A nanobody against a SnoaL-like domain protein: variants and their modelled effects

The target is a SnoaL-like domain-containing protein from Hyphomicrobiales, and the sequence shown may be only one domain of it. The binder is a nanobody, a single antibody domain that touches its target mainly through three loops, CDR1, CDR2 and CDR3. The structures and the effects of mutations described here were all computed, not measured; they are likely, but nobody has verified them.

Target sequence: MSGLLRSRDPSIVDELWSDGFRLVGSEVGEMATSREQLVALFRKLFTRTVRYAFDFPIVEVDVDGNVAWLFAEGALLADDGEKSERLPYRLTAVFTFADERWRWRLFSGAEPAPSLEAP

Starting nanobody sequence: QVQLVESGGGLVQAGGSLRLSCAASGSILNVLFMGWYRQAPGKQRELVAAITKLDGTHYADSVKGRFTISRDNAKNTVYLQMNSLKPGDTAVYYCNLFRLIELLPNQYWGQGTQVTVSS

Backbone model:
């Protein structure tokens, strides 16, 4: 589970951010391409009454040289203190290896859309 | 809270073979892949071979057909069988373990084992 997200810990920015990192979230306009944008994104998220976490039982990973990537399928968990919901969620992530460390390079999250044939 | 111990390095003549072992101990959860890296003096650490949690394997071009990575889940141990060794394979070989804990990179390195291939 994503403990820093669930606990609303602002140090999550430092765990994710390095130069060239990009976050693309599932909501309209949810994108961070600078450290300042990532801070603003989490500040806004942490003001909501809902706490979020992820559950990814399905993860496929591969690695080639200094790049690793994964595809994860599971759920976004949304908890408002009374009710917990599981929303379908897909994650594509890329990590890069530099300075003897693997770091986040891309977070791209999406909720599967319903059929486009709705009125 | 994960420890990696490499063994099996040493001095060998060109054309010879060595088998490296990397034993993992501690809390071994959510491992995405383990791999062998090598670093020669004055060079960057480079991926040699990796094995994913679903037994997918990857090899650097310079070792394909000569090196084989394998895993023994009962012993939490990853092996690198190195055949037809060349002087250019001389390096310190490091075991790496990469996992995600709550979507945060969590990685460990062994202390390394020296492989020296004499001509």
């Amino acid at each position: 589970m994503s403990g820093l997200l669930r606990s609303r810990d602002p140090s999550i920015v430092d765990e994710l951010w390095s130069d060239g990192f990009r976050l693309v979230g599932s909501e309209v306009g949810e994108m961070a391409t600078s450290r300042e944008q990532l801070v603003a994104l989490f500040r806004k998220l942490f003001t909501r009454t809902v706490r979020y976490a992820f559950d990814f039982p399905i993860v496929e990973v591969d690695v080639d040289g200094n790049v690793a990537w994964l595809f994860a399928e599971g759920a976004l968990l949304a908890d408002d203190g009374e009710k917990s919901e599981r929303l379908p969620y897909r994650l594509t992530a890329v990590f890069t290896f530099a300075d003897e460390r693997w770091r986040w390079r891309l977070f791209s999250g999406a909720e599967p859309a319903p059929s486009l044939e709705a009125p | 809270q994960v420890q990696l111990v490499e063994s099996g390095g040493g001095l060998v003549q060109a054309g010879g073979s060595l088998r490296l072992s990397c034993a993992a101990s501690g809390s071994i959860l959510n491992v995405l892949f383990m791999g062998w890296y090598r670093q020669a003096p004055g060079k960057q650490r480079e991926l040699v071979a990796a094995i994913t949690k679903l037994d997918g394997t990857h090899y650097a071009d310079s070792v394909k057909g000569r090196f084989t990575i394998s895993r023994d889940n009962a012993k939490n141990t990853v092996y690198l069988q190195m055949n037809s060794l060349k002087p250019g394979d001389t390096a310190v070989y490091y075991c790496n373990l990469f996992r995600l804990i709550e979507l945060l990179p969590n990685q460990y390195w062994g202390q390394g084992t020296q492989v020296t291939v004499s001509s």

Residues are numbered sequentially along each chain, not by an antibody scheme. The target's site is built mostly from strands. One stretch, V59 to D64, alternates hydrophobic valines with acidic residues. Beside it lies an aromatic patch that includes F95, F97, W102 and W104, with R101 and E100 close by. The N-terminal segment, including L4 and E15, forms another edge. In the starting model, CDR1 and CDR2 faced the valine and acid stretch, while CDR3 covered the aromatic patch and reached the N-terminal segment. Each variant below was made from the best design so far, which at first was the starting design.

Summary for Q107M, in CDR3: a predicted setback. Q107 had lain against the target's R101 and W102, and its side chain had hydrogen-bonded to the backbone of W102. M107 kept both contacts but not the bond, which its side chain cannot readily replace. That loss may account for the result. The starting design remained the best design so far.

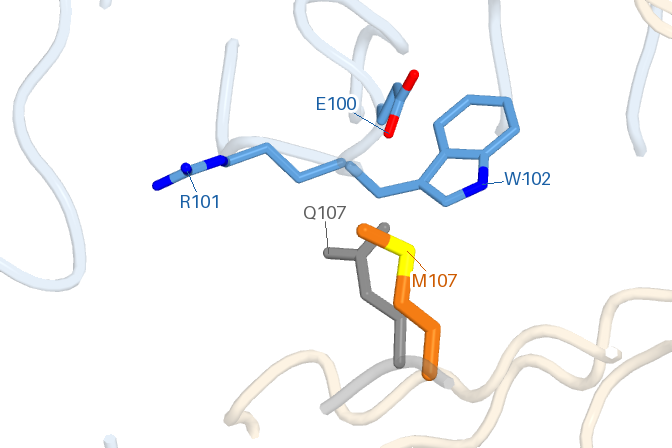
Close-up of Q107M with the target's E100, R101 and W102; the old side chain is gray, the new one orange and the target's residues blue. Each close-up shows one of several predicted models, with close polar atoms joined by dashes; only those that persist from model to model count as bonds in the text.

Introducing H58V into CDR2 was predicted to decrease the binder's affinity for the target. H58 had touched the target's V63 and D64 and hydrogen-bonded to D64. V58 still touched both residues, but valine has no polar group in its side chain, so the bond to the acid disappeared, a probable reason for the weaker prediction. The mutation was not kept.

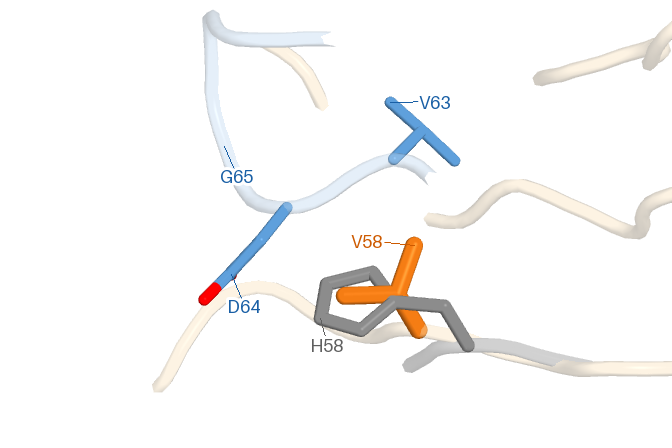
Close-up of H58V with the target's V63, D64 and G65.

Judged against the best design so far, the E102Q variant's hold on the target was predicted to be neither firmer nor looser. This CDR3 residue sat beside the target's S2 and G3, with a backbone pairing to M1 and a side-chain bond to the backbone of G3. Q102 preserved all of this and added a backbone pairing to S2. Glutamine is similar in size and also polar, so the negative charge seems to matter little here. The design was left unchanged.

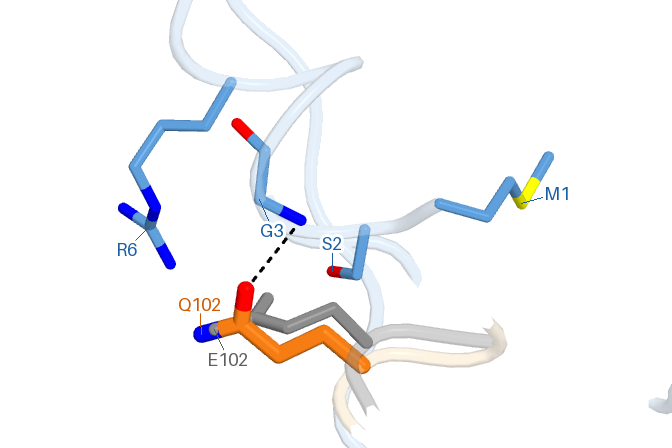
Close-up of E102Q with the target's M1, S2, G3 and R6.

Summary for L32P, in CDR1: a predicted setback. Both L32 and its replacement touched the target's V61, but the neighboring CDR2 residue T52 lost its own contact with V61. Q107 gained a bond to the backbone of E100, which evidently did not compensate. Proline restricts the backbone, and that may have disturbed the loop, though the contacts alone do not settle the matter. L32 stayed.

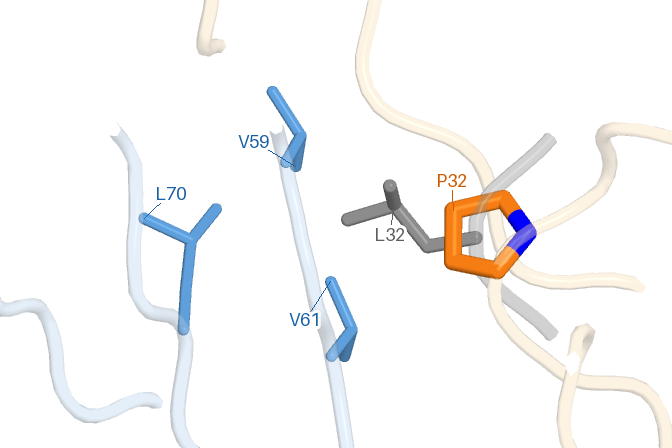
Close-up of L32P with the target's V59, V61 and L70.

Introducing Q107N into CDR3 was predicted to increase the binder's affinity for the target. N107 kept everything Q107 had: contact with the target's R101 and W102, and a side-chain bond to the backbone of W102. Nearby, L103 gained contact with W104, while E102 lost its pairing with M1 and P105 its contact with F95. Asparagine offers the same polar group on a shorter side chain, which may suit this spot better. This variant became the best design so far.

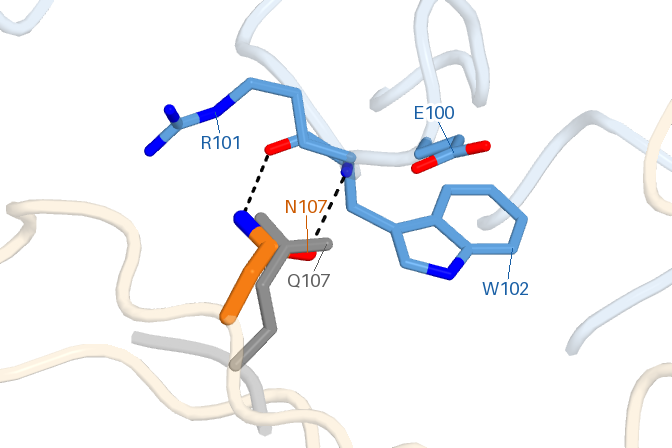
Close-up of Q107N with the target's E100, R101 and W102.

Judged against the best design so far, the L100F variant's hold on the target was predicted to be far looser. L100, in CDR3, had touched the target's F95. F100 touched L70, L91, F95 and W104, so it made more contacts, not fewer. Elsewhere, F33 lost V61 and E102 lost G3. The larger ring may fit at its neighbors' expense, but the contacts do not explain so large a drop. L100 was retained.

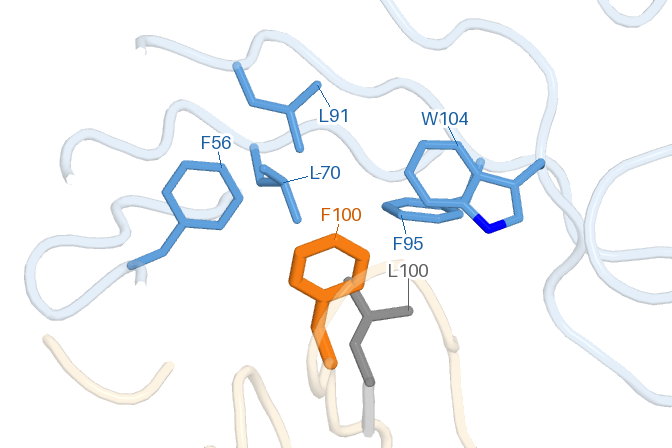
Close-up of L100F with the target's F56, L70, L91, F95 and W104.

Summary for F33L, in CDR1, combined with G56N, in CDR2: a predicted improvement. F33 had touched the target's V61, V63, A68 and W102; L33 kept only V63 and W102. G56 had made no lasting contact, whereas N56 lay against D62 and its side chain bonded to the backbone of V61. L54 also gained contact with E60, though L32 lost V61. The new polar side chain may have outweighed the smaller one in CDR1, but the two mutations were never separated. Both were carried forward.

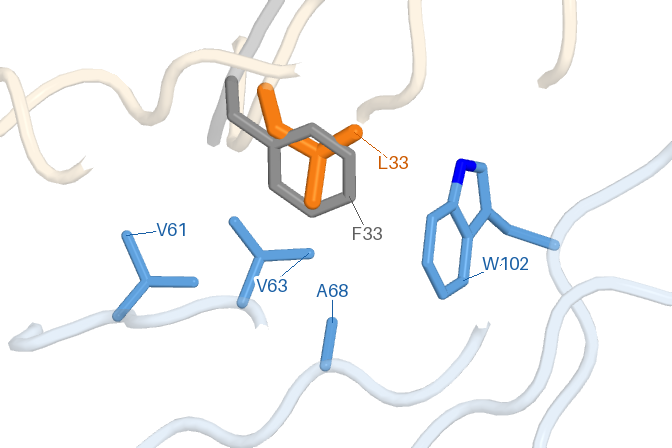
Close-up of F33L with the target's V61, V63, A68 and W102.

Introducing F98V and L104R, both in CDR3, was predicted to decrease the binder's affinity for the target by a large margin. F98 had touched the target's F95 and W102; V98 touched only W102. L104 had touched L4 and E15; R104 kept only E15. R45 also lost its salt bridge with E100. Losing an aromatic ring and a hydrophobic side chain may both have hurt, but their shares cannot be told apart. Neither mutation was kept.

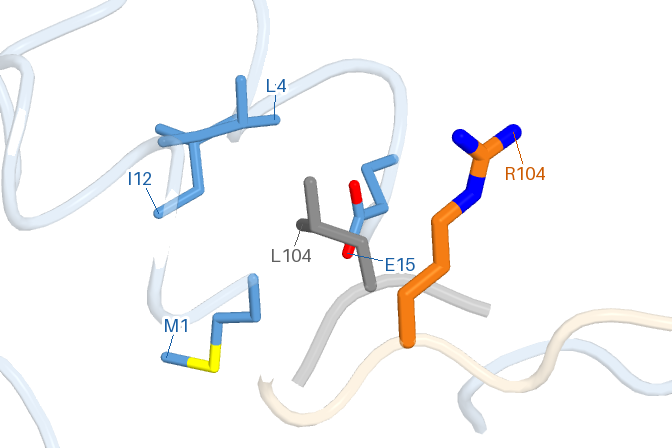
Close-up of L104R with the target's M1, L4, E15 and I12.

Judged against the best design so far, the H58L variant's hold on the target was predicted to be far looser. In this design, H58 touched the target's V63, D64 and G65, and its side chain bonded both to D64 and to the backbone of G65. L58 touched the same three residues without either bond. As with valine, a purely hydrophobic side chain probably cannot stand in for histidine beside an acid. H58 stayed in place.

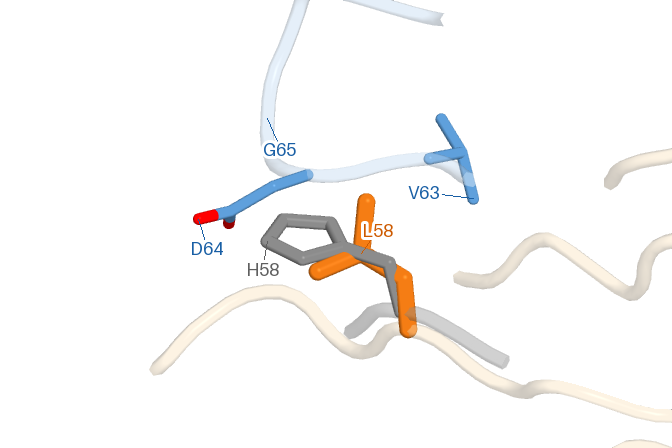
Close-up of H58L with the target's V63, D64 and G65.

Summary for L54N, in CDR2: a predicted improvement. L54 had only rested against the target's E60. N54 kept that contact, and its side chain also bonded to the backbones of V59 and V61. Around it, L32 regained V61 and T52 gained a bond to the backbone of V61. A polar side chain probably suits this exposed strand backbone better than a greasy one. The mutation was adopted, giving a new best design so far.

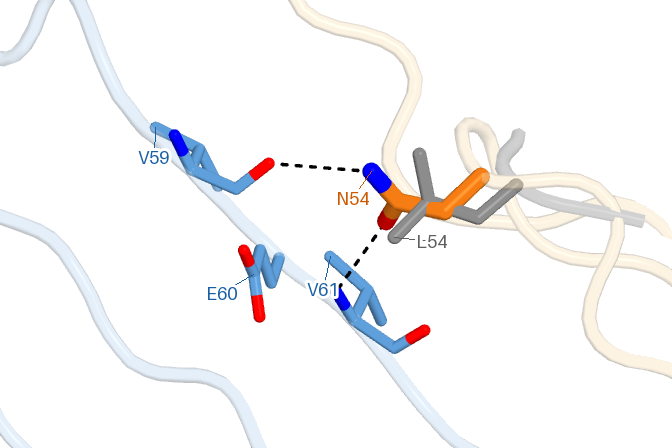
Close-up of L54N with the target's V59, E60 and V61.

Introducing T52S into CDR2 was predicted to leave the binder's affinity for the target about the same. T52 bonded through its side chain to the backbone of the target's V61 and touched V61, D62 and V63. S52 kept the bond but touched only V61, while L33 gained V63. Serine retains threonine's hydroxyl, which may be why the smaller side chain cost little. The best design so far still carried T52.

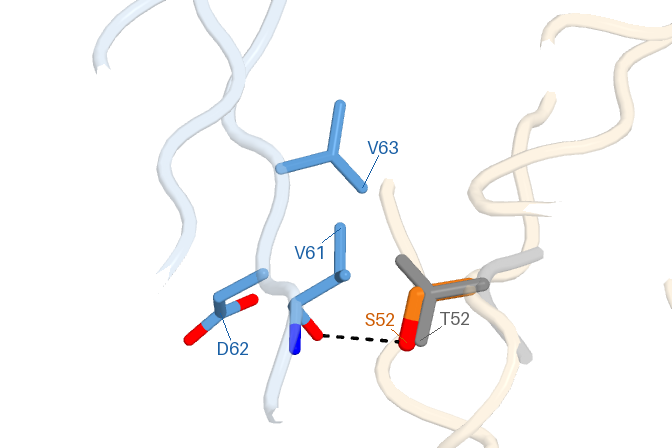
Close-up of T52S with the target's V61, D62 and V63.

Judged against the best design so far, the T57S variant's hold on the target was predicted to be neither firmer nor looser. Position 57, in CDR2, lies at the margin of the interface: both threonine and serine made only fleeting contact with the target's V63. With so little at stake, a small change between two hydroxyl side chains would be expected to pass unnoticed. T57 was kept.

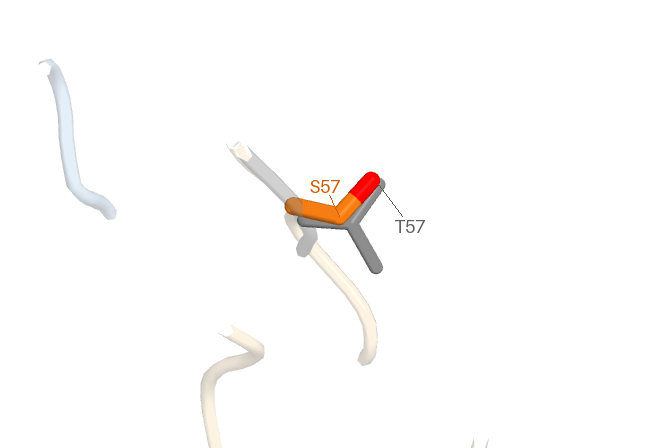
Close-up of T57S, with no target residue close enough to be drawn.

Summary for T52G with N56Q, both in CDR2: a predicted setback. T52 and N56 had each bonded to the backbone of the target's V61. G52 made no lasting contact, and Q56 only grazed V61 and D62. H58 also lost its bond to D64, although L33 gained V61 and V63. Glycine has no side chain with which to replace threonine's bond, but the pair was tried only together, so the blame cannot be divided. Neither mutation was carried forward.

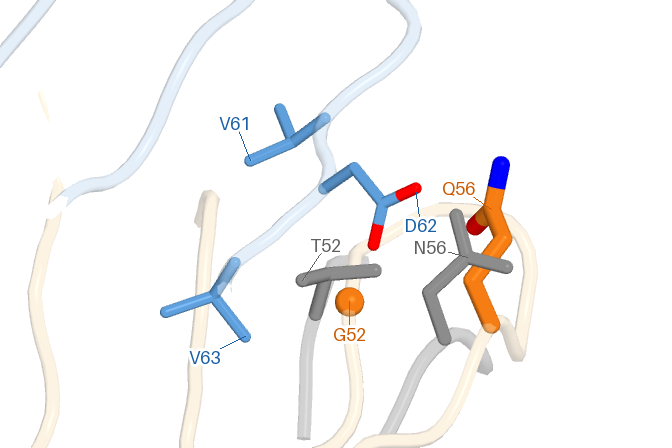
Close-up of N56Q and T52G with the target's V61, D62 and V63.

Introducing L33A into CDR1 was predicted to decrease the binder's affinity for the target. L33 had lain against the target's W102; A33 reached nothing steadily. A50 lost V63 and L103 lost W104, while E102 gained backbone pairings with M1 and S2. Alanine is probably too small to fill the space beside the tryptophan. The design kept L33.

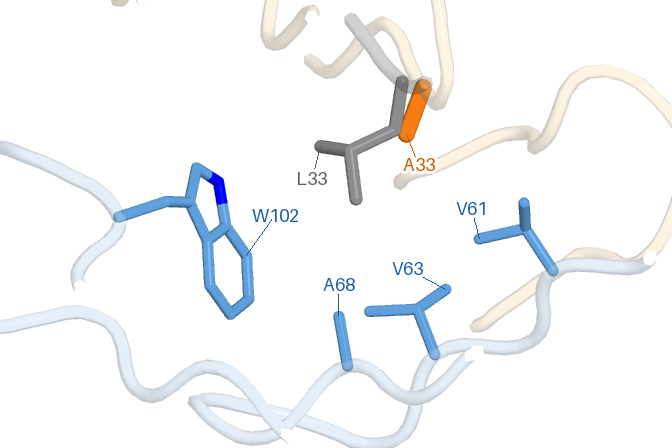
Close-up of L33A with the target's V61, V63, A68 and W102.

Judged against the best design so far, the P105G variant's hold on the target was predicted to be about as firm as before. P105, in CDR3, had touched the target's W104. G105 lost that contact, but its backbone hydrogen-bonded to E15. L103 gained F107 while L104 lost L4. The gains and losses may simply have balanced. P105 remained.

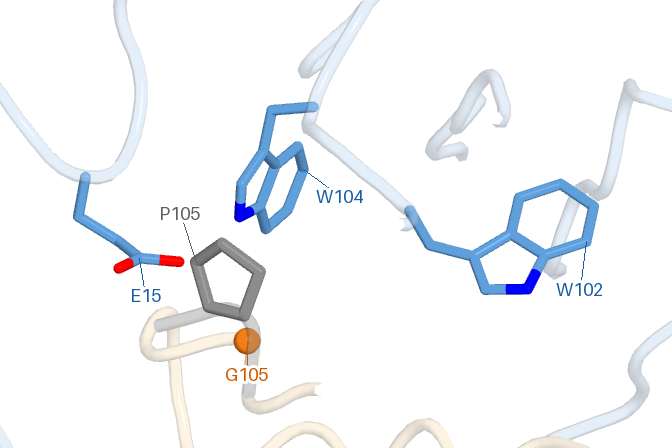
Close-up of P105G with the target's E15, W102 and W104.

Summary for N56S, in CDR2: a predicted neutral change. N56 bonded to the backbone of the target's V61 and touched D62. S56 still touched D62, but its bond went to D62 instead. Either small polar side chain seems able to find a partner here. N56 was kept.

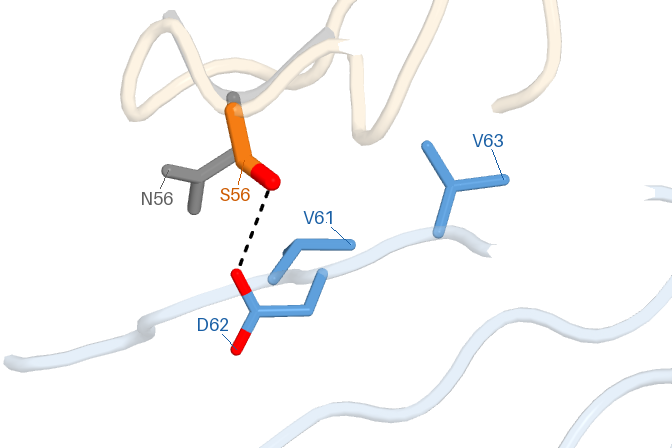
Close-up of N56S with the target's V61, D62 and V63.

Introducing L104I and N107E, both in CDR3, was predicted to leave the binder's affinity for the target about the same. I104 kept the target's L4 and E15 but lost I12. E107 kept R101 but lost W102, including the bond to its backbone. That bond is therefore not clearly essential, although an effect of one mutation could have masked the other's. Glutamate's charge may have been tolerated because R101 is positive. The best design so far was unchanged.

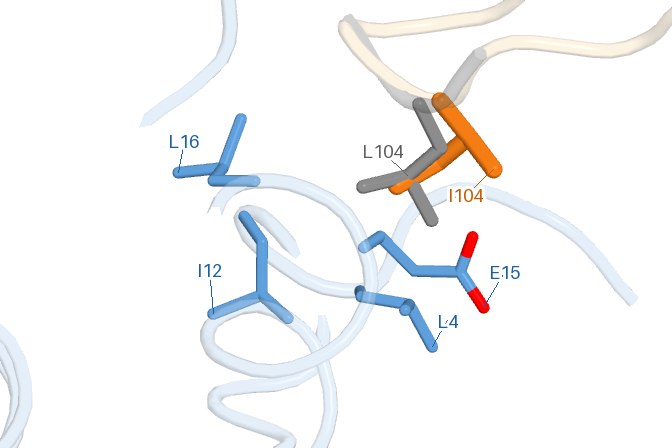
Close-up of L104I with the target's L4, I12, E15 and L16.

Judged against the best design so far, the K53R variant's hold on the target was predicted to be neither firmer nor looser. K53, in CDR2, had touched the target's V61; R53 touched V59 as well. Both side chains are long and positively charged, so a similar result is unsurprising, and the extra contact brought no visible gain. K53 stayed.

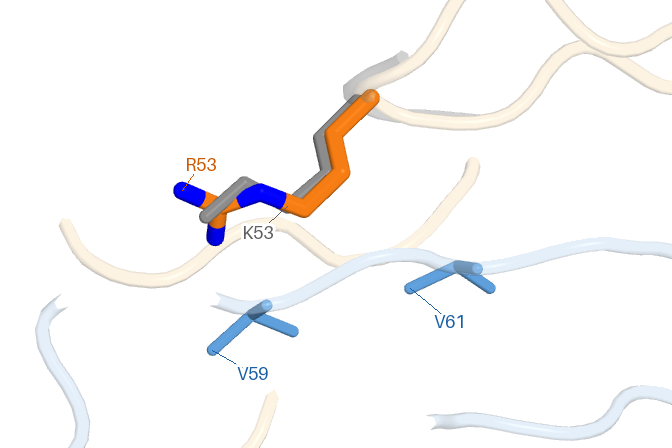
Close-up of K53R with the target's V59 and V61.

Summary for F98R with N107D, both in CDR3: a large predicted setback. F98 had touched the target's F95 and W102, and N107 had touched R101 and W102 while bonding to the backbone of W102. In the variant, the model could not place either new side chain with confidence. A charged arginine is probably a poor substitute for an aromatic ring on this patch, but the contribution of N107D remains unknown. Neither mutation was kept.

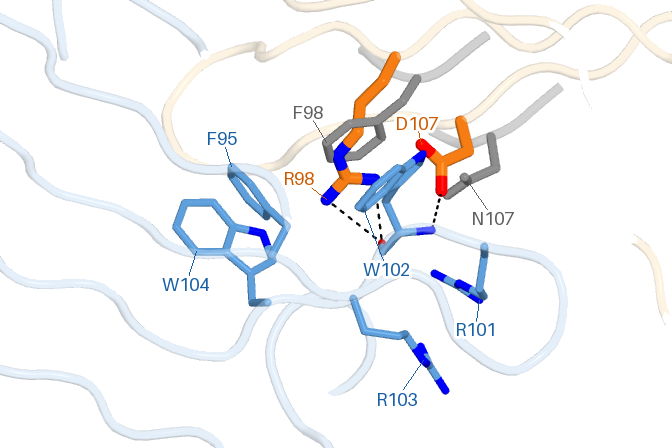
Close-up of F98R and N107D with the target's F95, R101, W102, R103 and W104.

The best design overall was therefore the one completed by L54N. It differs from the starting nanobody by F33L, L54N, G56N and Q107N, and its predicted affinity is far higher than the starting design's.

Best nanobody sequence: QVQLVESGGGLVQAGGSLRLSCAASGSILNVLLMGWYRQAPGKQRELVAAITKNDNTHYADSVKGRFTISRDNAKNTVYLQMNSLKPGDTAVYYCNLFRLIELLPNNYWGQGTQVTVSS

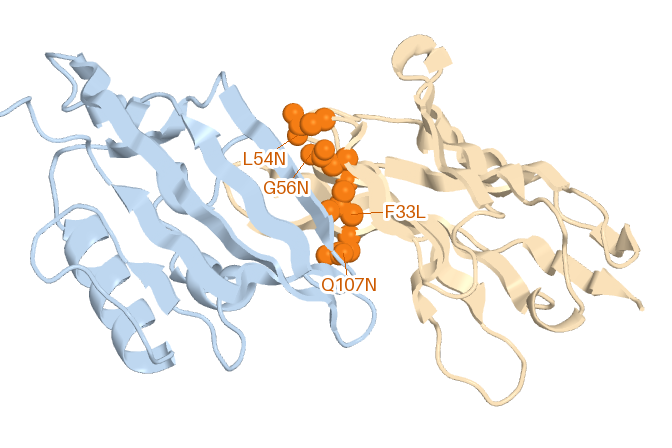
The whole final complex, with the target pale blue, the binder pale orange, and the side chains that differ from the start shown as orange spheres.

Taken together, the predictions favor a binder that treats this target as two neighboring surfaces. Along V59 to D64, they favor small polar side chains in CDR2 that can bond to the strand's backbone. Asparagine at 54 has the clearest support, since it was tested alone. At 56, asparagine and serine looked equivalent, and at 52, threonine and serine did. Glycine at 52 with glutamine at 56 looked worse, though only as a pair. Histidine at 58 should be kept beside D64, because both hydrophobic replacements were predicted to weaken binding.

Over the aromatic patch, the predictions favor hydrophobic side chains of the right size. Leucine at 33 looked better than alanine; its advantage over phenylalanine is less certain, because that change came with G56N. Leucine at 100 should not be enlarged to phenylalanine. Phenylalanine at 98 is probably worth keeping, since both variants that lacked it fell sharply, though each carried a second mutation. At 104, leucine or isoleucine seems suitable beside L4, while arginine is doubtful. At 107, asparagine is the favored choice and methionine a poor one; the acidic replacements were tested only in pairs, with mixed results.

Proline at 32 is best avoided. Positions 53, 57, 102 and 105 tolerated the single changes tried, so they offer some freedom. R45 and W109, which both engage the target's E100 in the final model, were never varied, so their importance remains an open question.